Minibinder edits against a Poribacteria HigB toxin

The target was the type II toxin-antitoxin system HigB family toxin from Poribacteria bacterium.

Target sequence: MRIDRENELAKFAERHPNTRASLNHWAQLMREGSFKSIIELREAFGRVAPVKVRPKRFNRDSITLTVFNISGNDARLIAVVHYAKQVVIIDQVLTHDEYDTGNWRK

Starting binder sequence: SPQIAEMESGKLTDDQLETTFEVIETAIEELMEQSDDPKLPRMRKKAIKGYKKYKGDPKKLGKFLAEQWKAVLEWEKNN

This is the structural model for those sequences.
């Protein structure tokens, strides 16, 4: 799959060097793979969860974010996955503490 | 699978059960984008109804969700 906003991985790895190898591995698997559903993502990446977000109201403008666990609990990679187009757009990479605030849902 | 055993354990929190349901519903919706098989809308409807019915009973809900996940995996294996 094609990765958009891939530079977000390097930015996070500069702040958190212990995650760099795992983020690079995630990027390699994502580039080399053709994932058709969250089932296939979970087979390749393990703990992957969808989260529906609705910025102001419950309507058709809601979007599904896909959350990947990186280096156990060291990082959360949040992306929009377009399975039909085979594109993954990186939204954010967060520490466990940043993820737990829930601000990424807004 | 280890995921199915965990669902059936009765030890998942309400948040973990909600995440499990969302994985199942999303998987079915993604399969529906790729197939016109009428089994898929029926599986989605059943998952939603059962989630509402068993919400508040972690052991029954976990067992129900494990059954739905098995059905999704079986469908994907055969299609």
């Amino acid at each position: 799959m094609r990765i958009d906003r891939e530079n977000e991985l390097a930015k996070f790895a500069e702040r958190h060097p212990n995650t760099r190898a795992s983020l690079n591995h995630w990027a390699q698997l994502m580039r080399e793979g053709s994932f058709k559903s969250i089932i296939e993502l979970r087979e390749a990446f393990g703990r992957v969860a969808p989260v529906k977000v609705r910025p102001k109201r419950f309507n058709r403008d809601s979007i599904t974010l896909t959350v990947f666990n990186i280096s156990g609990n060291d990082a959360r990679l949040i992306a929009v996955v377009h399975y039909a187009k085979q594109v993954v757009i990186i939204d954010q990479v967060l520490t466990h503490d940043e993820y737990d605030t829930g601000n990424w849902r807004k | 699978s280890p995921q199915i055993a965990e669902m059936e354990s009765g030890k998942l929190t309400d948040d973990q059960l909600e995440t499990t349901f969302e994985v199942i519903e999303t998987a079915i919706e993604e399969l529906m984008e790729q197939s016109d098989d009428p089994k898929l809308p029926r599986m989605r409807k059943k998952a939603i109804k059962g989630y509402k019915k068993y919400k508040g009973d972690p052991k029954k809900l976990g067992k129900f969700l494990a059954e739905q996940w098995k059905a999704v995996l079986e469908w994907e294996k055969n299609n």

All structures and effects on binding here were computed by a structure prediction model, so they are presumably sensible guesses, not measurements.

1. The first design made V23W and E30M in helix 2 of the binder. Neither old residue had assignable contacts, since the starting binder could not be placed reliably on the target. The pair was predicted to be harmful. The placement stayed uncertain, leaving no contacts to explain why, and the starting sequence remained the working design.

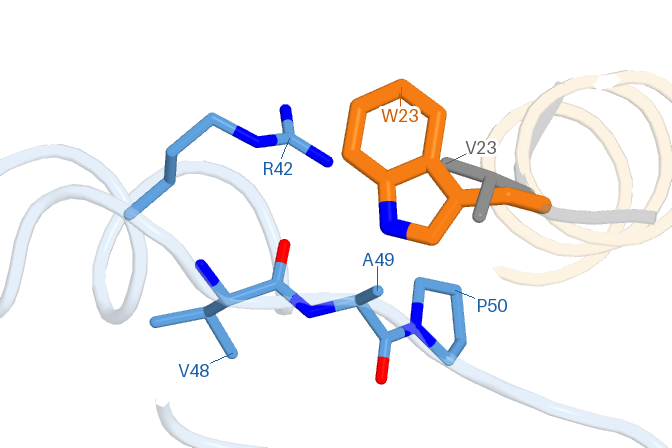
V23W with target R42, V48, A49 and P50, the old binder laid onto the new pose (old side chain gray, new one orange, target residues blue). Only one of the repeated predictions is pictured each time, with dashes for its possible hydrogen bonds; the discussion ignores those that don't recur across predictions.

2. T20N replaced a helix 2 threonine, also without assignable contacts. This binder was predicted to bind more tightly and became the working design. It now had a defined position, with N20 just reaching target R42. So light a contact hardly explained the gain, though removing a branched side chain may have helped the helix settle.

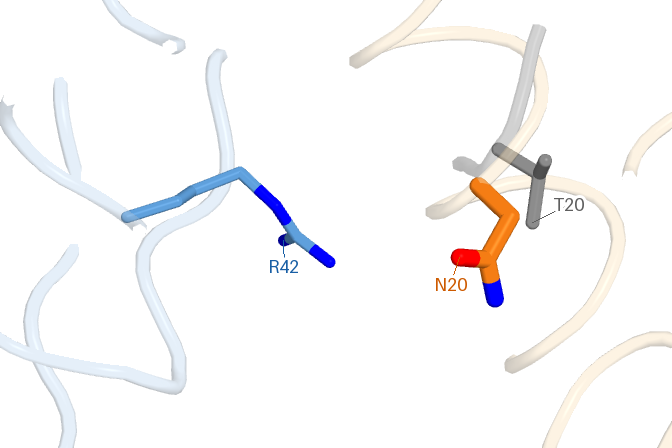
T20N with target R42.

3. Q3H changed a helix 1 glutamine that grazed target R42 and G46. The edit was predicted to destabilize the complex and was dropped. The binder lost its defined position. In this setting a rigid ring may have fitted less easily than flexible glutamine, but the faint original contacts gave little to go on.

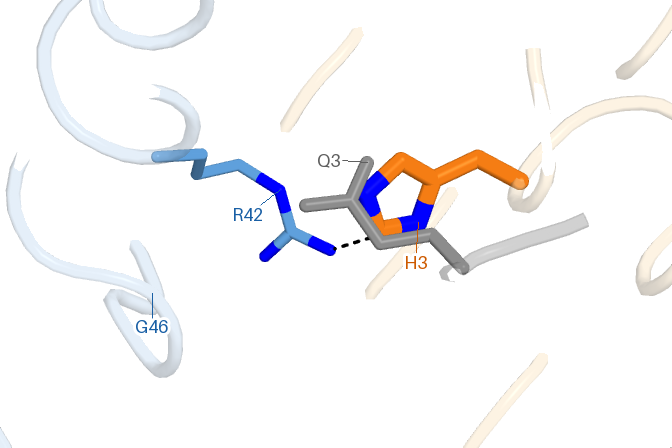
Q3H with target R42 and G46.

4. Q3F altered the same glutamine, together with E30Q in helix 2. Binder E30 had rested against target S37, I38 and Y83 and hydrogen-bonded to the I38 backbone. Much weaker binding was predicted, and neither edit was kept. With no dependable placement, the effect of the phenyl ring could not be separated from that of the lost charge.

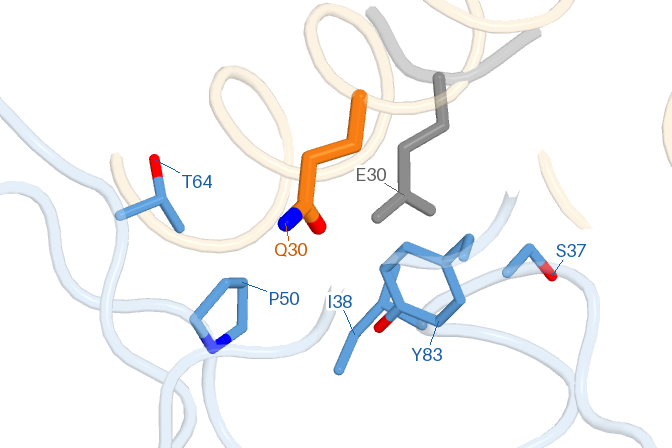
E30Q with target S37, I38, P50, T64 and Y83.

5. E22D and A27V both fell in helix 2, where E22 brushed target P50 and A27 lay against target I39. Together they were predicted to be very harmful, so the working design stood. No reliable interface remained. Valine may have crowded I39, and both new residues favor helices less than those they replaced.

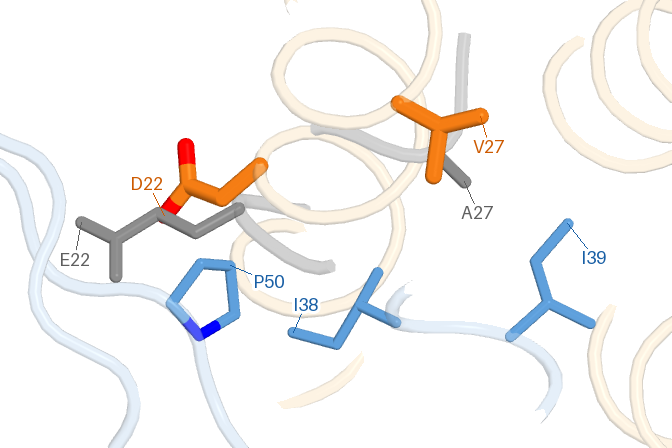
A27V and E22D with target I38, I39 and P50.

6. Q3H was paired with D14N. Binder Q3 lightly touched target R42 and G46, while D14, in helix 2, had no consistent partner. The combination was predicted to destabilize the complex greatly and was discarded. The binder's position was again unresolved. Since Q3H alone had cost less, D14N may have added damage, perhaps within the binder's own fold.

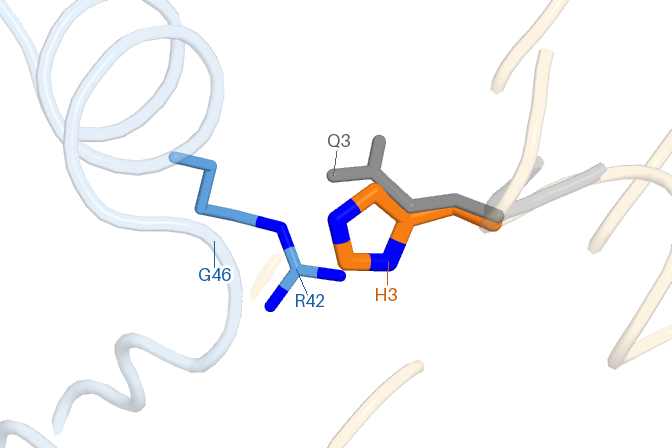
Q3H with target R42 and G46, the variant laid onto the earlier design's pose.

7. T26V swapped a hydroxyl for a methyl on a helix 2 residue that leaned on target P50. The design was predicted to bind more weakly and was set aside. It could not be placed with confidence. Threonine and valine are nearly the same shape, and the contact with proline did not explain why the swap mattered.

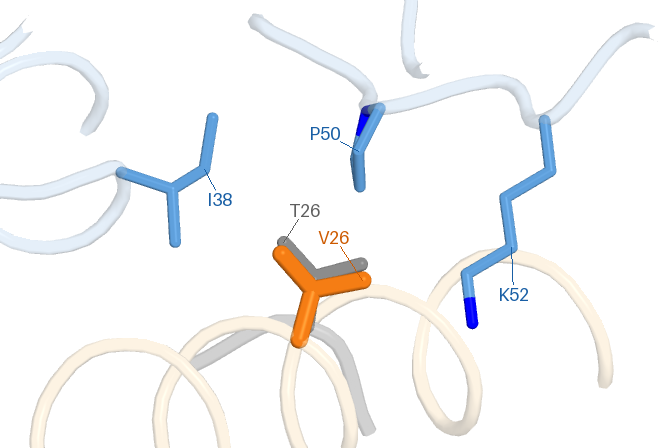
T26V with target I38, P50 and K52.

8. E25I and E30R replaced two helix 2 glutamates. E25 had skimmed target K52, and E30 had met target S37, I38 and Y83, bonding to the I38 backbone. The prediction was for far weaker binding, and both edits were dropped. No settled interface emerged. Arginine cannot accept a hydrogen bond from a backbone amide, and the added positive charge may have suited K52 poorly, but neither effect was isolated.

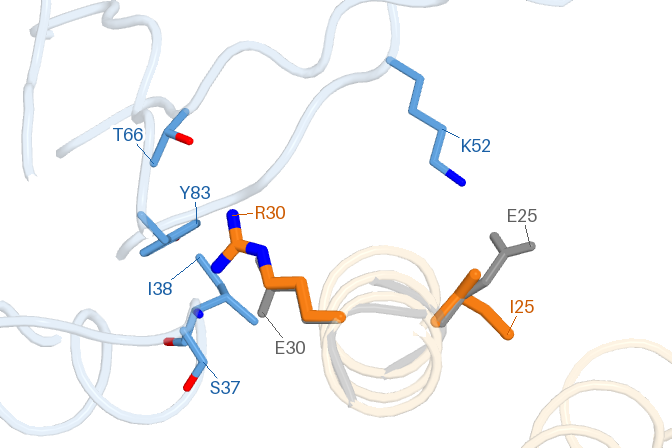
E30R and E25I with target S37, I38, K52, T66 and Y83, the variant laid onto the earlier design's pose.

9. E30Q was combined with E76Q. Binder E30 held the hydrogen bond to the target I38 backbone, while E76, in helix 4, touched target I39 and sat near the like charge of target E40. The pair was predicted to stabilize the complex and joined T20N in the working design. Q30 kept the backbone bond and its contacts with S37 and I38, though not Y83, and Q76 stayed against I39. Binder V23, L31 and W69 gained contacts with target A49, I39 and R42, respectively. Relief of repulsion near E40 was a plausible reason, although the edits were not separated.

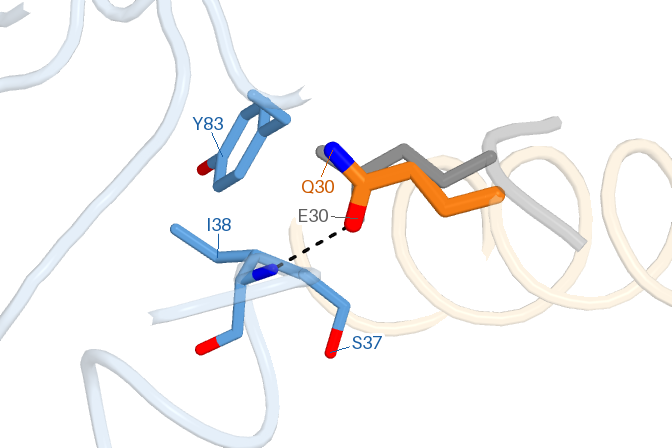
E30Q with target S37, I38 and Y83.

10. Q3H was made alongside W69Y in helix 4. Binder Q3 had only grazed target R42 and G46, and W69 had covered target I39 and R42. This design was predicted to bind much more tightly, and both edits entered the working design. H3 nestled against R42 and G46 and hydrogen-bonded to their backbones, while Y69 contacted I39 and target E43, hydrogen-bonding to the latter. Binder S1 gained a hydrogen bond to E43, N20 one to R42, and T26 a contact with target I38. Binder V23, Q30 and L31 lost their contacts with target A49, S37 and I39, respectively. The smaller tyrosine may have let the binder shift to where histidine could reach the backbone. Given design 3, any benefit from H3 apparently depended on Y69, the edits of design 9, or both.

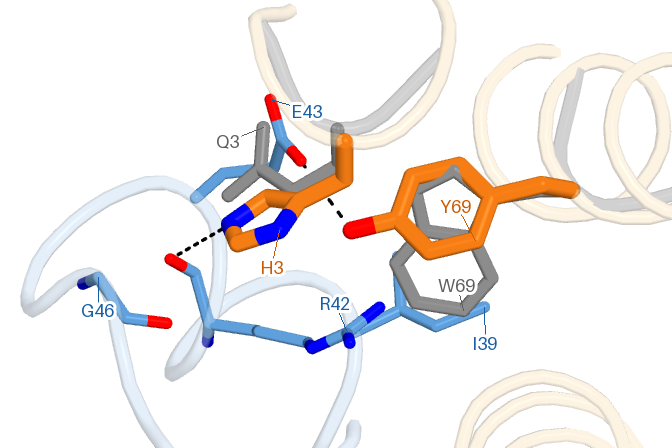
W69Y and Q3H with target I39, R42, E43 and G46, the old binder laid onto the new pose.

11. A27L and Q30E changed helix 2, where A27 faced target I39 and Q30 touched target I38 and Y83 while bonding to the I38 backbone. A large destabilization of the complex was predicted, so the working design was retained. The binder no longer had a clear position. As in design 5, a larger residue at position 27 may have lacked room against I39, though the restored charge could not be excluded here.

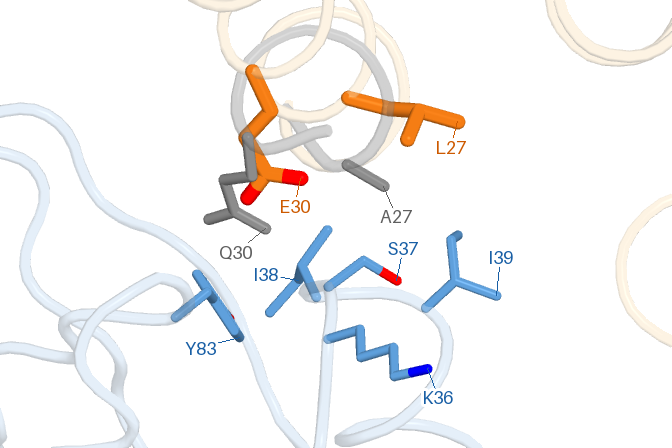
Q30E and A27L with target K36, S37, I38, I39 and Y83.

12. H3K and A27V replaced the histidine bonded to the backbones of target R42 and G46 and the alanine against target I39. They were predicted to be strongly harmful and were not kept. The placement became unreliable. Lysine may have been repelled by R42, valine may have pushed against I39, or both.

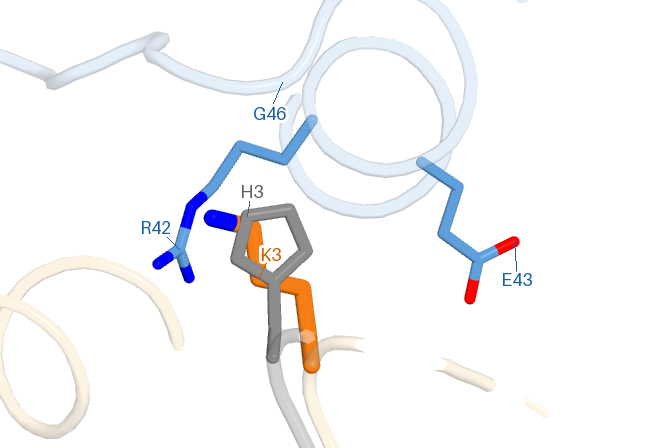
H3K with target R42, E43 and G46.

13. Q34F in helix 2 came with Y69R. Binder Q34 had hydrogen-bonded to the target K36 backbone and touched target Y83 and A84, while Y69 had lain against target I39 and bonded to target E43. The design was predicted to bind far more weakly and was discarded. F34 contacted K36 and A84 without the backbone bond. R69 kept I39 and formed a salt bridge with E43, but sat close to positively charged target R42. Binder N20 lost its bond to R42, and Q76 gained one to target E40. Repulsion and lost hydrogen bonds probably outweighed the new interactions.

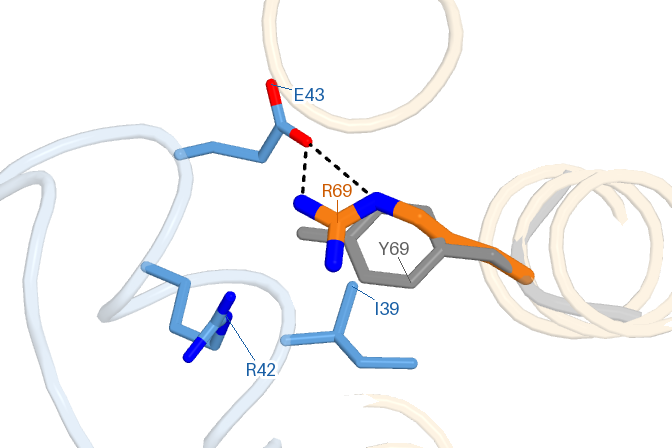
Y69R with target I39, R42 and E43.

14. I24Y and Q34T were made in helix 2. I24 had scarcely reached target I39, whereas Q34 spanned the target K36 backbone, Y83 and A84. The edits were predicted to destabilize the complex, leaving the working design unchanged. Y24 still only skimmed I39, and T34 retained just A84, although binder Q30 regained target S37. Threonine was probably too short to make the backbone bond.

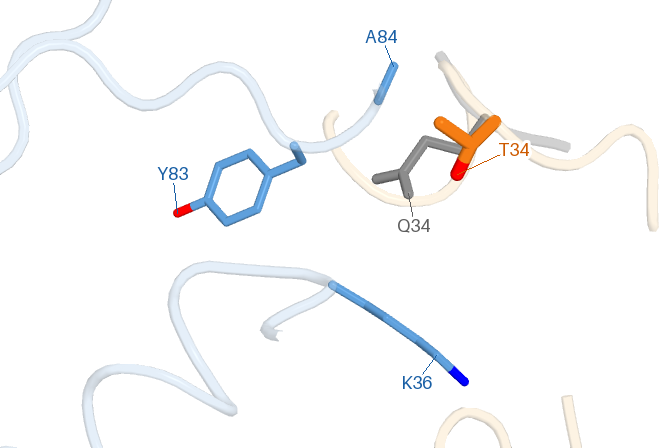
Q34T with target K36, Y83 and A84.

15. V23G removed a helix 2 side chain that rested on target R42. Weaker binding was predicted, and the valine stayed. G23 made only glancing contact with target I38 and I39, and binder T26 lost its contact with I38. Glycine likely left a gap at the interface and may also have loosened the helix.

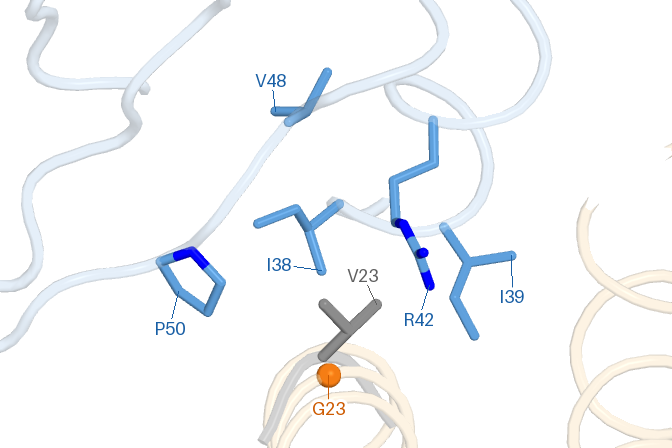
V23G with target I38, I39, R42, V48 and P50.

16. V23F and T26L enlarged the valine against target R42 and the threonine against target I38 and P50. The pair was predicted to be harmless, with no clear gain, and was not adopted. F23 reached I38, R42 and P50, and L26 kept the threonine's partners. Binder H3, however, lost its bond to the R42 backbone and its close fit with target G46. Added hydrophobic contact may have roughly offset those losses.

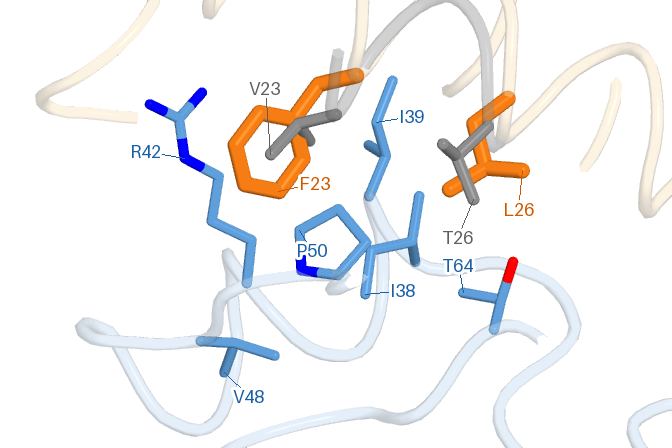
V23F and T26L with target I38, I39, R42, V48, P50 and T64.

17. V72M and L73I changed helix 4 neighbors that both pressed on target I39. Predicted binding was about the same, and the working design stood. M72 maintained the contact, while I73 only brushed I39 and target E43. This side of I39 seemed to tolerate some variation in hydrophobic shape.

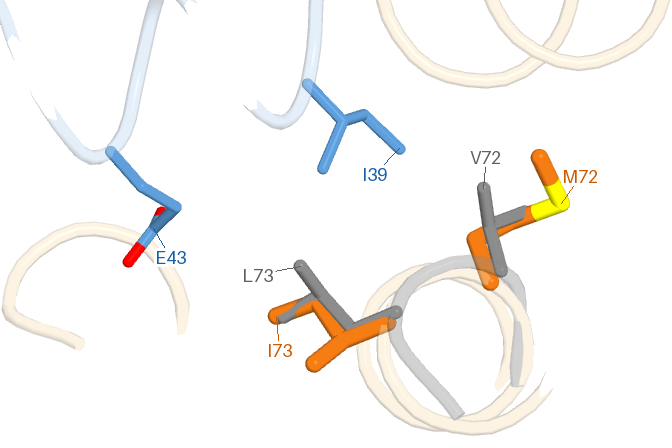
L73I and V72M with target I39 and E43.

18. Q30E alone restored the charge to the residue that touched target I38 and Y83 and bonded to the I38 backbone. It was predicted to leave the stability of the complex essentially unchanged, and Q30 was kept. E30 made the same contacts, presumably because either side chain offers an oxygen to the backbone amide. This pointed to A27L as the main liability in design 11 and, less directly, to E76Q as the useful edit in design 9.

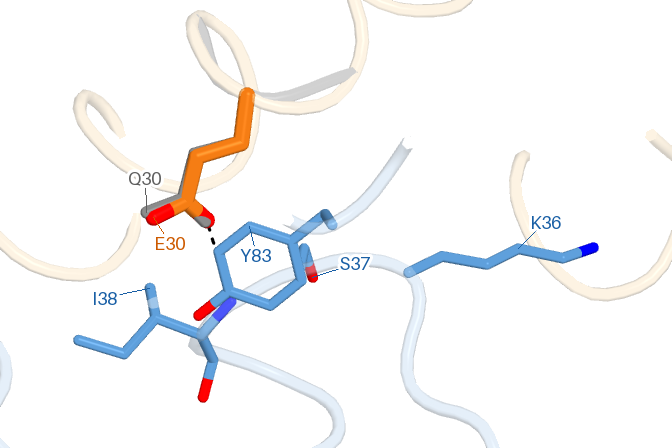
Q30E with target K36, S37, I38 and Y83.

The best design overall was design 10, carrying Q3H, T20N, E30Q, W69Y and E76Q. It had a confidently modelled interface and was predicted to bind much more tightly than the starting binder.

Final binder sequence: SPHIAEMESGKLTDDQLETNFEVIETAIEQLMEQSDDPKLPRMRKKAIKGYKKYKGDPKKLGKFLAEQYKAVLEWQKNN

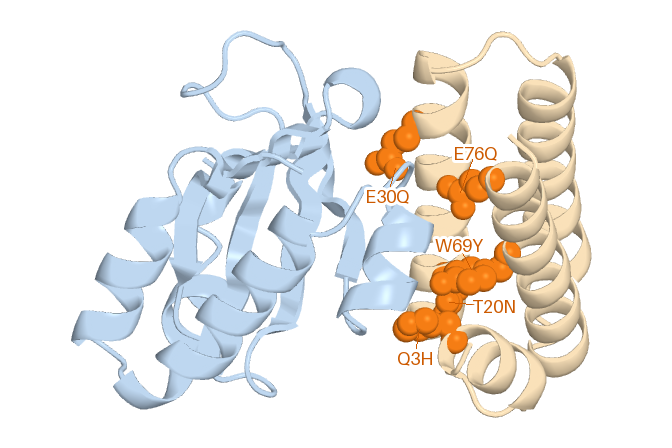
The whole final complex, with the target pale blue, the binder pale orange and the side chains that differ from the start as orange spheres.

The predictions favored a binder that surrounded target I38 and I39 with closely fitting side chains from helices 2 and 4. Binder position 27 appeared to need a small residue, since every design with valine or leucine there fared much worse, although each carried a second edit. Position 23 did better with a hydrophobic side chain than with glycine. Threonine suited position 26, where leucine was tolerated alongside F23, and positions 72 and 73 accepted another hydrophobic pair.

Around that center, the predictions favored hydrogen bonds from largely uncharged side chains. Glutamine at binder position 34 reached the target K36 backbone, and glutamine or glutamate at 30 served equally at the target I38 backbone. Asparagine at 20 engaged target R42, and glutamine at 76 sat beside target E40 while bonding to target S37. Histidine at 3 and tyrosine at 69 were favored as a pair, bonding to the target R42 and G46 backbones and to target E43, respectively. The predictions argued against bulk at 27, glycine at 23 and valine at 26. Less certainly, because the evidence came from paired edits, they also disfavored losing the backbone bonds from 30 or 34, a positive charge near target R42, and a negative one near target E40.